Fitting an antibody to an acidic face of a DUF104 protein

An exposed carboxylate is already well served by water, so an antibody has to offer it something better. That was the chemical problem on this DUF104 domain-containing protein from Actinomycetota, whose site mixed acidic loops, a short helix and strands bearing small nonpolar side chains. All structures and binding outcomes here were computed, and none was measured.

Target: MSLRGHTIEQTATLPDGRHVTVHVGVPEDPYIPRRELETVDVELHAGGRVLAAVNTVLDPDQESEALQLAREIKKGLESGELKPTASSIEPLADTLR

Starting antibody Fv: VH: QVQLVQSGAEVKKPGASVKVSCKASGYTLAKRISSWVRQAPGQGLEWMGWIYAKKGKTSYNQKLQGRVTMTTDTSTSTAYMELRSLRSDDTAVYYCARLEFARGFSLSYWGQGTLVTVSS VL: DIVMTQSPDSLAVSLGERATINCKSSQSLYYSGNGKSYLTWYQQKPGQPPKLLIYWAYVRESGVPDRFSGSGSGTDFTLTISSLQAEDVAVYYCQSVYNGKITFGQGTKLEIK

In silico complex, binder last:
């Protein structure tokens, strides 16, 4: 299964009670078809709004690595080790597996 | 660390061509979109085009009348912009930037700029 | 091609006061497929390249202070600086993407009153 067909989602409850959804996948783009995109991105959402987006080093066929990344971001957000910001999650998203 | 380092300033005569280089480090150039923007002295920003090297796709500003060509050399991690048939109103600072289609086609990282002066 | 029009062309605002810059697009920048408006804001100081502030109309880039905010959807967009600081003196540009082509607004010069 490929990240071009679906997005991995994990929901984190932060220490302050906010609910943040972690999305990992190949983005939707109005100008470049999803089948032609070669990047996997993380988006953080709360209350129907985007909080942050970062690129990862992952390829679209790396579903298990993307799931692991989403779970690690969720865990870090829930513990308070990560903030729901691009700068806080970018080092983890840059990890190549 | 993402860094874009451009070639040095150039002085050209009308009718000549210029090719500006942009060496990328801290990321894989072929997996990203490179964009070029210029700014004439005292003027605003003018988008010139972008190139997605992995897919062989380009998009150019039509106002440049087909005078621009963008290429990459992935072996040297370098993007190039060539502007032909130069005119005096092509005098500008030329910037390369990394285009973030994952962040709304925003230009997140910029080179330092290359002054190109076109004078008789 | 689309037209991006900023207003005002210049403004002067006292330190600590609110600055508001508007950007209007001749075409809607909203993509219903993902619910995002493709409008970006940049800050440029003399002698420097532009700096990305806000993308998708309202999302702050990492490192951008909370006093910067973006709003709007479709064709009408606003950049707001809630409490102007001396270092915010710059030219501000909006940027669109439409049919894979990028267009900048003409810029808005912000000065201290």
């Amino acid at each position: 299964m490929s990240l071009r067909g679906h997005t991995i989602e994990q929901t984190a409850t932060l220490p302050d009670g906010r609910h943040v959804t972690v999305h990992v996948g190949v983005p939707e783009d109005p100008y470049i078809p999803r089948r032609e995109l070669e990047t996997v991105d993380v988006e953080l959402h709360a209350g129907g709004r985007v909080l942050a987006a970062v690129n990862t080093v992952l390829d679209p066929d790396q579903e298990s690595e993307a799931l692991q990344l989403a779970r690690e971001i969720k865990k870090g957000l829930e513990s308070g080790e990560l903030k729901p910001t691009a700068s806080s999650i970018e080092p983890l998203a840059d990890t190549l597996r | 660390q993402v860094q874009l380092v451009q070639s040095g300033a150039e002085v050209k005569k009308p009718g000549a061509s210029v090719k500006v280089s942009c060496k990328a480090s801290g990321y894989t150039l072929a997996k990203r979109i490179s964009s070029w923007v210029r700014q004439a002295p005292g003027q605003g920003l003018e988008w010139m085009g972008w190139i997605y090297a992995k897919k062989g796709k380009t998009s150019y500003n039509q106002k440049l009348q087909g005078r621009v060509t963008m290429t990459t050399d992935t072996s040297t991690s370098t993007a190039y912009m060539e502007l032909r048939s130069l005119r005096s109103d092509d005098t500008a600072v030329y910037y390369c930037a990394r285009l973030e289609f994952a962040r709304g086609f925003s230009l997140s990282y910029w080179g330092q700029g290359t002054l190109v002066t076109v004078s008789s | 091609d689309i037209v991006m029009t900023q207003s005002p062309d210049s403004l002067a605002v006292s330190l600590g006061e609110r600055a508001t810059i508007n950007c209007k697009s001749s075409q809607s920048l909203y993509y219903s497929g993902n619910g995002k408006s493709y409008l970006t804001w940049y800050q440029q100081k003399p002698g420097q390249p532009p700096k990305l502030l806000i993308y998708w109309a309202y999302v702050r880039e990492s490192g951008v202070p909370d006093r910067f905010s973006g709003s709007g959807s479709g064709t009408d967009f606003t950049l707001t600086i809630s409490s102007l600081q001396a270092e915010d003196v710059a030219v501000y540009y909006c940027q669109s993407v439409y049919n894979g082509k990028i267009t900048f607004g003409q810029g808005t010069k912000l000065e201290i009153k």

H: and L: mark the antibody's heavy and light chains, each numbered sequentially, and residues without a prefix belong to the target. A script chose the replacements, making each candidate from the best design so far.

1. According to the prediction, L:V59Y bound far worse than the starting design. The valine, in CDR-L2, had rested against V50 on a target strand. With tyrosine there, no reliable pose emerged, so crowding by the larger ring was only a guess.

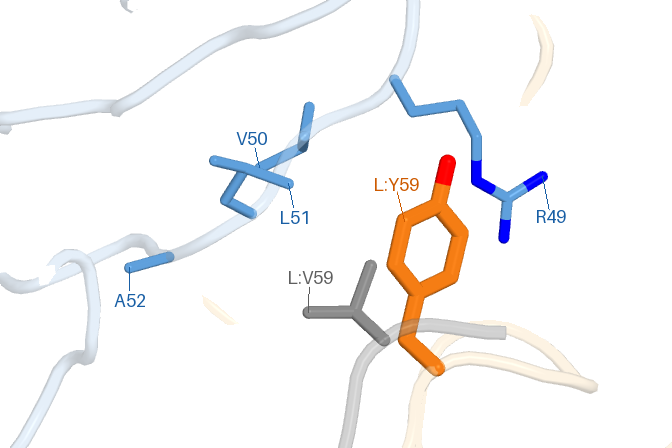
L:V59Y near R49, V50, L51 and A52, with the old side chain gray, the new one orange and target residues blue. In every panel, a dashed line is a polar contact in that particular model; the text counts only contacts that most of the models share.

2. The L:Y58K variant was also predicted to bind far worse. This CDR-L2 tyrosine had lain against R49 and hydrogen-bonded to the V50 backbone, whereas lysine found no lasting partner. A positive charge was probably a poor substitute for a ring beside an arginine.

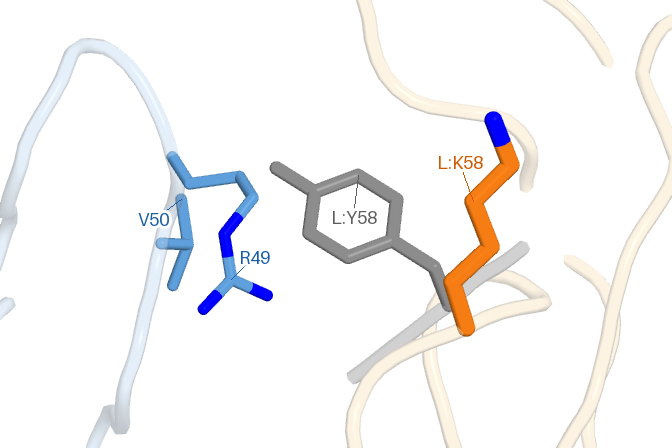
L:Y58K with R49 and V50.

3. With L:Y38F in the sequence, computed affinity was about the same. Either ring at this CDR-L1 position met P30, as aromatics often do with proline. The backbone hydrogen bond from L:V97 to target Y31 disappeared, and the tyrosine was kept.

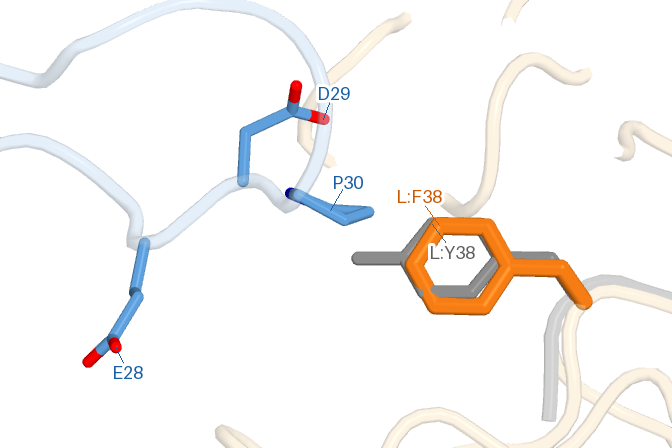
L:Y38F beside E28, D29 and P30.

4. L:G33Y was expected to leave the antibody about as able to bind. The CDR-L1 glycine had only grazed E28, while tyrosine reached P30. Several hydrogen bonds were lost, including that of L:N34 to the E28 backbone, perhaps cancelling the benefit. The glycine stayed.

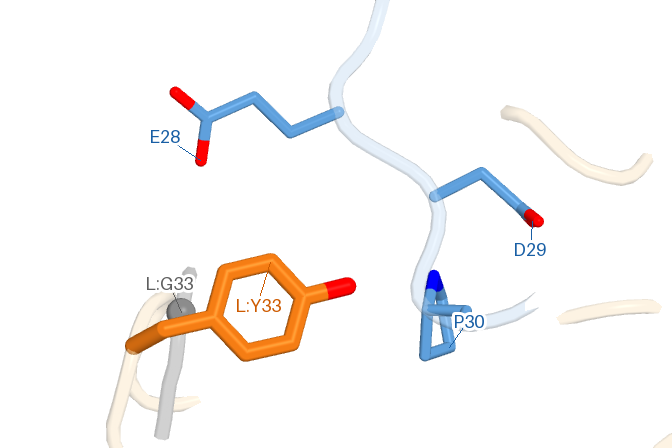
L:G33Y alongside E28, D29 and P30.

5. L:W56F seemed to do little to predicted binding. The CDR-L2 tryptophan had spanned E43, V50 and A53, but the smaller phenylalanine just brushed V50. A new salt bridge between H:R103 and E90 may have compensated. The replacement was not kept.

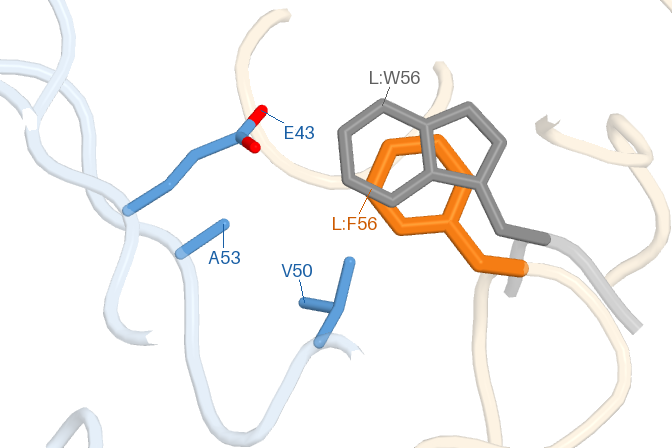
L:W56F with E43, V50 and A53.

6. Together, L:K36R and L:Y98S were a predicted gain for binding. In CDR-L1, arginine preserved the lysine's salt bridge to E43, an acid well suited to its forked guanidinium group. In CDR-L3, serine skimmed target Y31 as lightly as tyrosine had. Heavy-chain contacts also shifted, with H:I33 reaching I32 and H:R32 trading N55 for T39. Neither replacement could be credited alone, and both were carried forward.

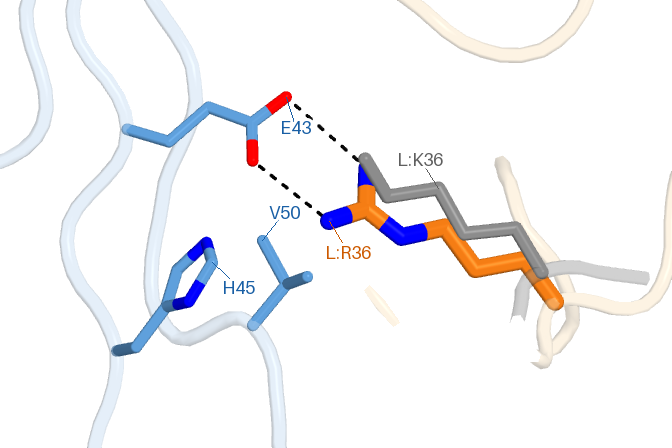
L:K36R near E43, H45 and V50.

7. The prediction had H:K54R with H:K57G, both in CDR-H2, binding worse than the new best design so far. Arginine maintained the salt bridge to E38, but glycine gave up the one to E36, and H:Y52 lost its packing against I32 and E36. The missing charge was a plausible cause, though it was not tested separately.

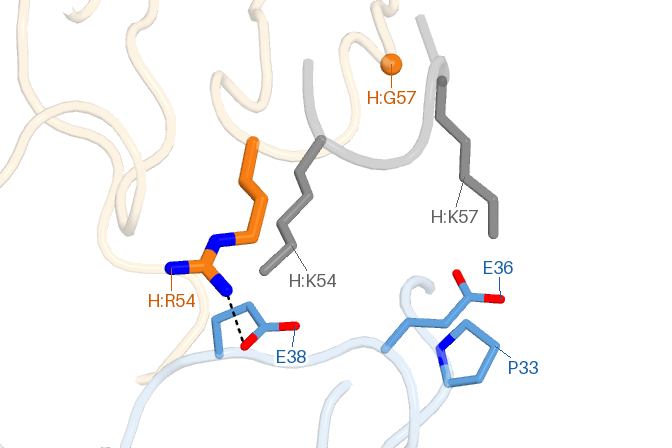
H:K54R and H:K57G with P33, E36 and E38.

8. The L:Y31R variant bound worse in the model. The CDR-L1 tyrosine had covered P30, whereas arginine hydrogen-bonded to target Y31 instead. Even next to an acidic loop, a ring against the proline appeared to be worth more than a positive charge.

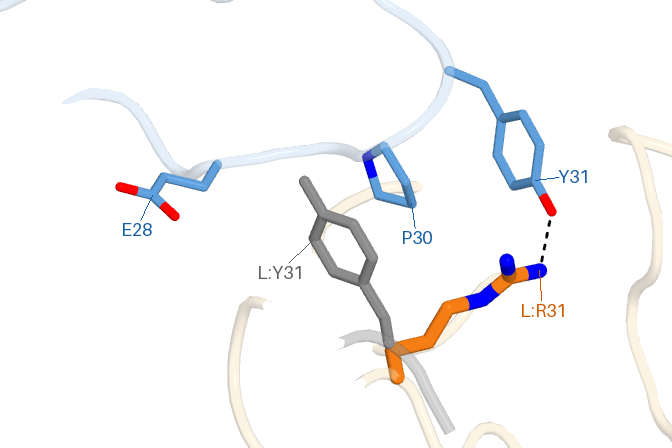
L:Y31R beside target E28, P30 and Y31.

9. Once H:Y52F was in place, predicted affinity was much lower. The CDR-H2 tyrosine had nestled against I32 and E36 and hydrogen-bonded to the E36 backbone. Phenylalanine, which lacks the hydroxyl, made only glancing contact with E38, and CDR-H1 changed partners too. The ring may have been hard to seat here without its polar anchor.

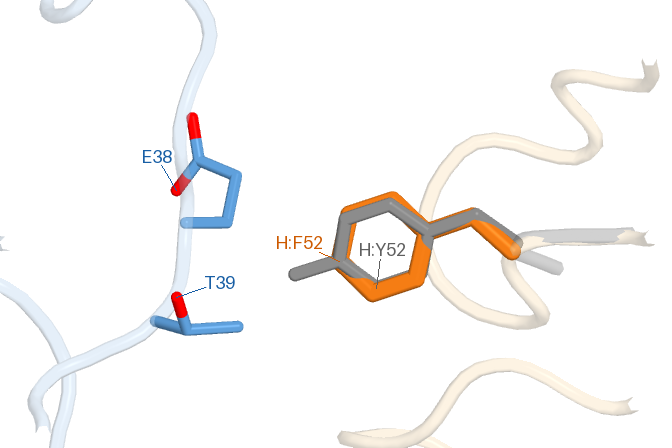
H:Y52F near E38 and T39, with the old binder overlaid on the new pose.

10. L:Y38F, tried again on the updated design, was predicted to leave it less able to bind. The ring still met P30, while elsewhere H:I33 lost I32 and other contacts formed. The local contacts did not explain why a previously neutral replacement now carried a cost.

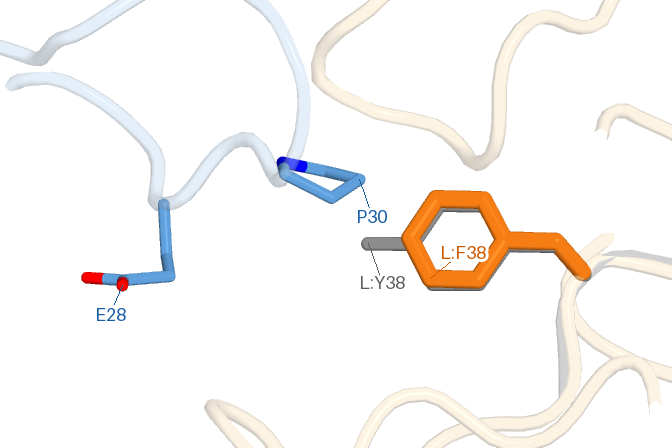
L:Y38F with E28 and P30.

11. H:Y52A combined with L:Y55F seemed to make little difference to modelled binding. Alanine had no stable target contact, and the salt bridges from H:K55 and H:K57 disappeared. At framework position L:55, phenylalanine stayed against A53 but lost the hydrogen bond to its backbone. H:R103 now bonded to that backbone and H:F101 reached I32, possibly making up the difference. The H:Y52 hydroxyl thus appeared dispensable when the ring went too, at least in this pairing. Neither replacement was kept.

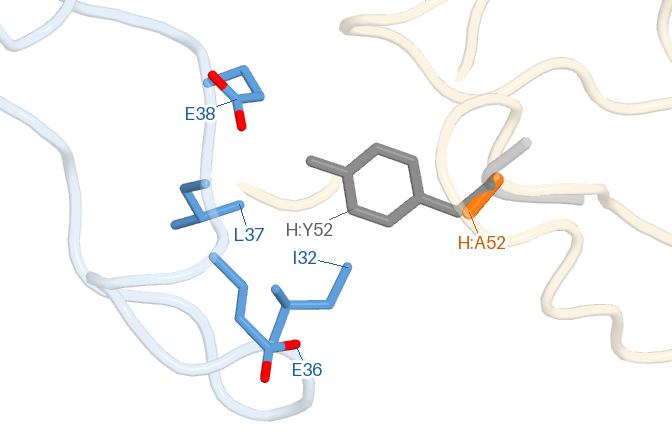
H:Y52A with I32, E36, L37 and E38.

12. L:Y58W was a large predicted loss for binding. Tryptophan gave up both the contact with R49 and the hydrogen bond to the V50 backbone, leaving only a faint touch on V50 in a shifted pose. Taken with the lysine result, this suggested that tyrosine's particular shape and hydroxyl suited the strand.

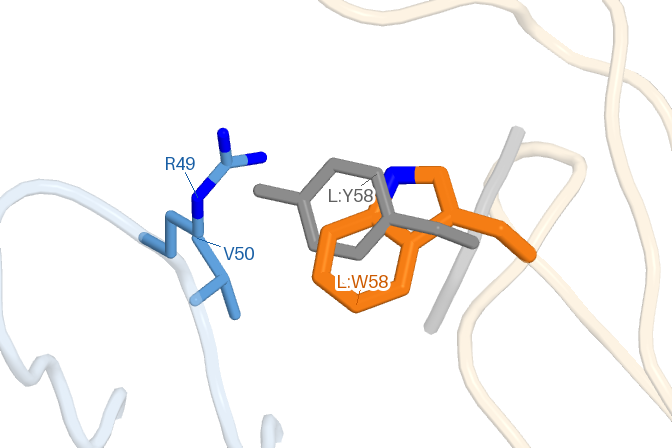
L:Y58W beside R49 and V50.

13. According to the prediction, H:K55Y bound better than the best design so far. The CDR-H2 lysine had touched E36 and formed a salt bridge with E38. Tyrosine lay against both glutamates and hydrogen-bonded to E38, while L:Y31 gained a hydrogen bond to E28. With H:K54 and H:K57 already supplying charge, broader coverage was probably more useful than another lysine. The replacement was carried forward.

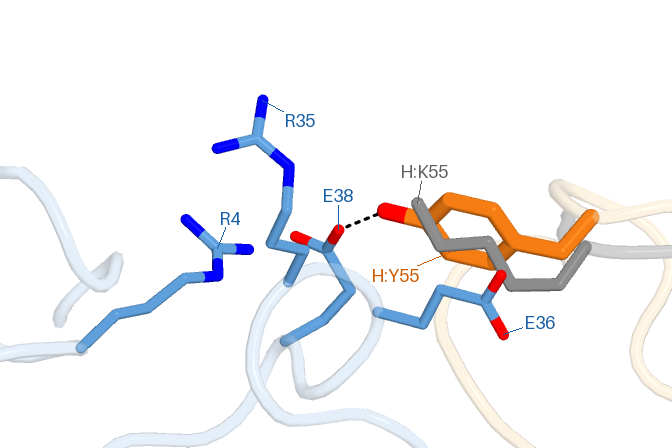
H:K55Y among R4, R35, E36 and E38.

14. The variant carrying H:Y55H and L:G100N was computed to bind far worse. Histidine lost the hold on E38 and scarcely reached E36. Asparagine in CDR-L3 made fuller contact with target Y31 than glycine had, while H:R98 lost its hydrogen bond to N55. Histidine's shorter reach may have been responsible, but so might the loss of glycine's flexibility.

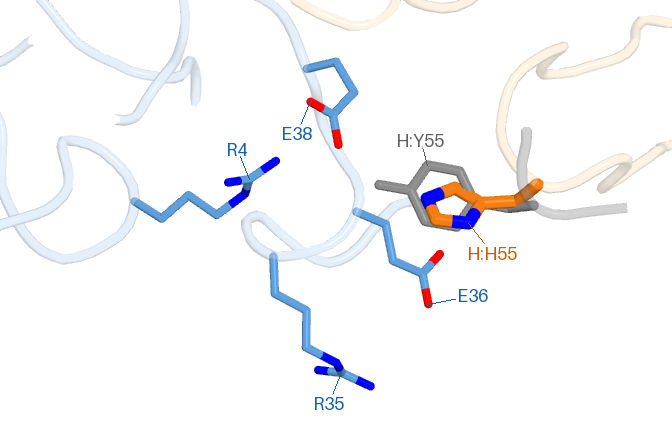
H:Y55H among R4, R35, E36 and E38.

15. With H:F105W in the sequence, predicted affinity was higher. The CDR-H3 phenylalanine had sat against target D29, Y31 and I32. Tryptophan kept those contacts and added a hydrogen bond to D29. Its indole offers both a broad face and an NH donor, which likely suited this partly nonpolar, partly acidic loop. It joined the best design so far.

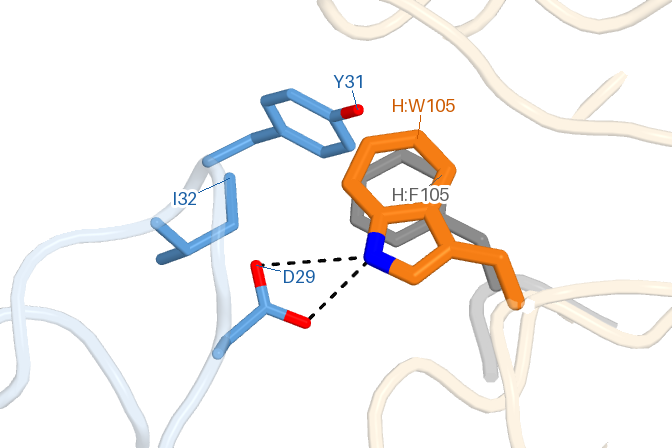
H:F105W with target D29, Y31 and I32.

16. L:Y38Q was expected to leave the antibody just as able to bind. Glutamine retained little of the contact with P30, but CDR-H3 adjusted, with H:A102 making a backbone hydrogen bond to D29 and H:F101 regaining T39. A ring at L:38 therefore did not seem essential in this background, though the tyrosine was retained.

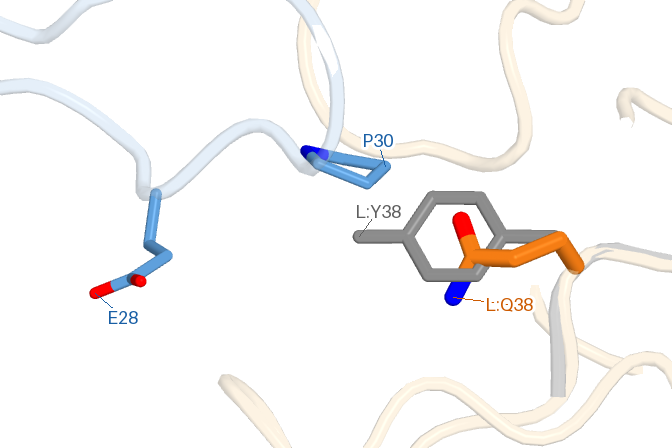
L:Y38Q near E28 and P30.

The best design overall was candidate 15, carrying L:K36R, L:Y98S, H:K55Y and H:F105W. It was predicted to bind far better than the start, with a confidently modelled interface.

Final design: VH: QVQLVQSGAEVKKPGASVKVSCKASGYTLAKRISSWVRQAPGQGLEWMGWIYAKYGKTSYNQKLQGRVTMTTDTSTSTAYMELRSLRSDDTAVYYCARLEFARGWSLSYWGQGTLVTVSS VL: DIVMTQSPDSLAVSLGERATINCKSSQSLYYSGNGRSYLTWYQQKPGQPPKLLIYWAYVRESGVPDRFSGSGSGTDFTLTISSLQAEDVAVYYCQSVSNGKITFGQGTKLEIK

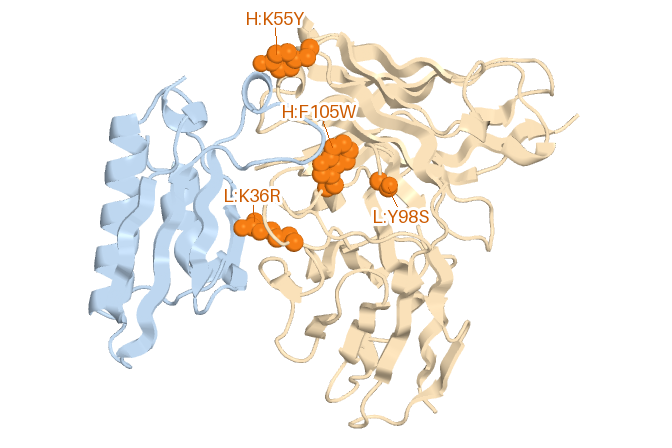
The whole final complex, with the target pale blue, the antibody pale orange and side chains that differ from the start as orange spheres.

For this target, the predictions favored aromatics that could also hydrogen-bond: tryptophan at H:105 against D29 to I32, tyrosine at H:55 across E36 and E38, tyrosine at L:31 over E28 to P30, and tyrosine at L:58 along R49 and V50. The favored design also kept a compact valine at L:59 and paired H:K54 with E38, H:K57 with E36 and L:R36 with E43, although the value of each salt bridge was never isolated.

The predictions argued against a bulky ring at L:59, lysine or tryptophan at L:58, arginine at L:31, and phenylalanine at H:52 or, less consistently, L:38. They also disfavored the pairs H:K54R with H:K57G and H:Y55H with L:G100N. Despite its acidity, this surface generally favored rings with a well-placed hydrogen-bond donor over extra positive charge.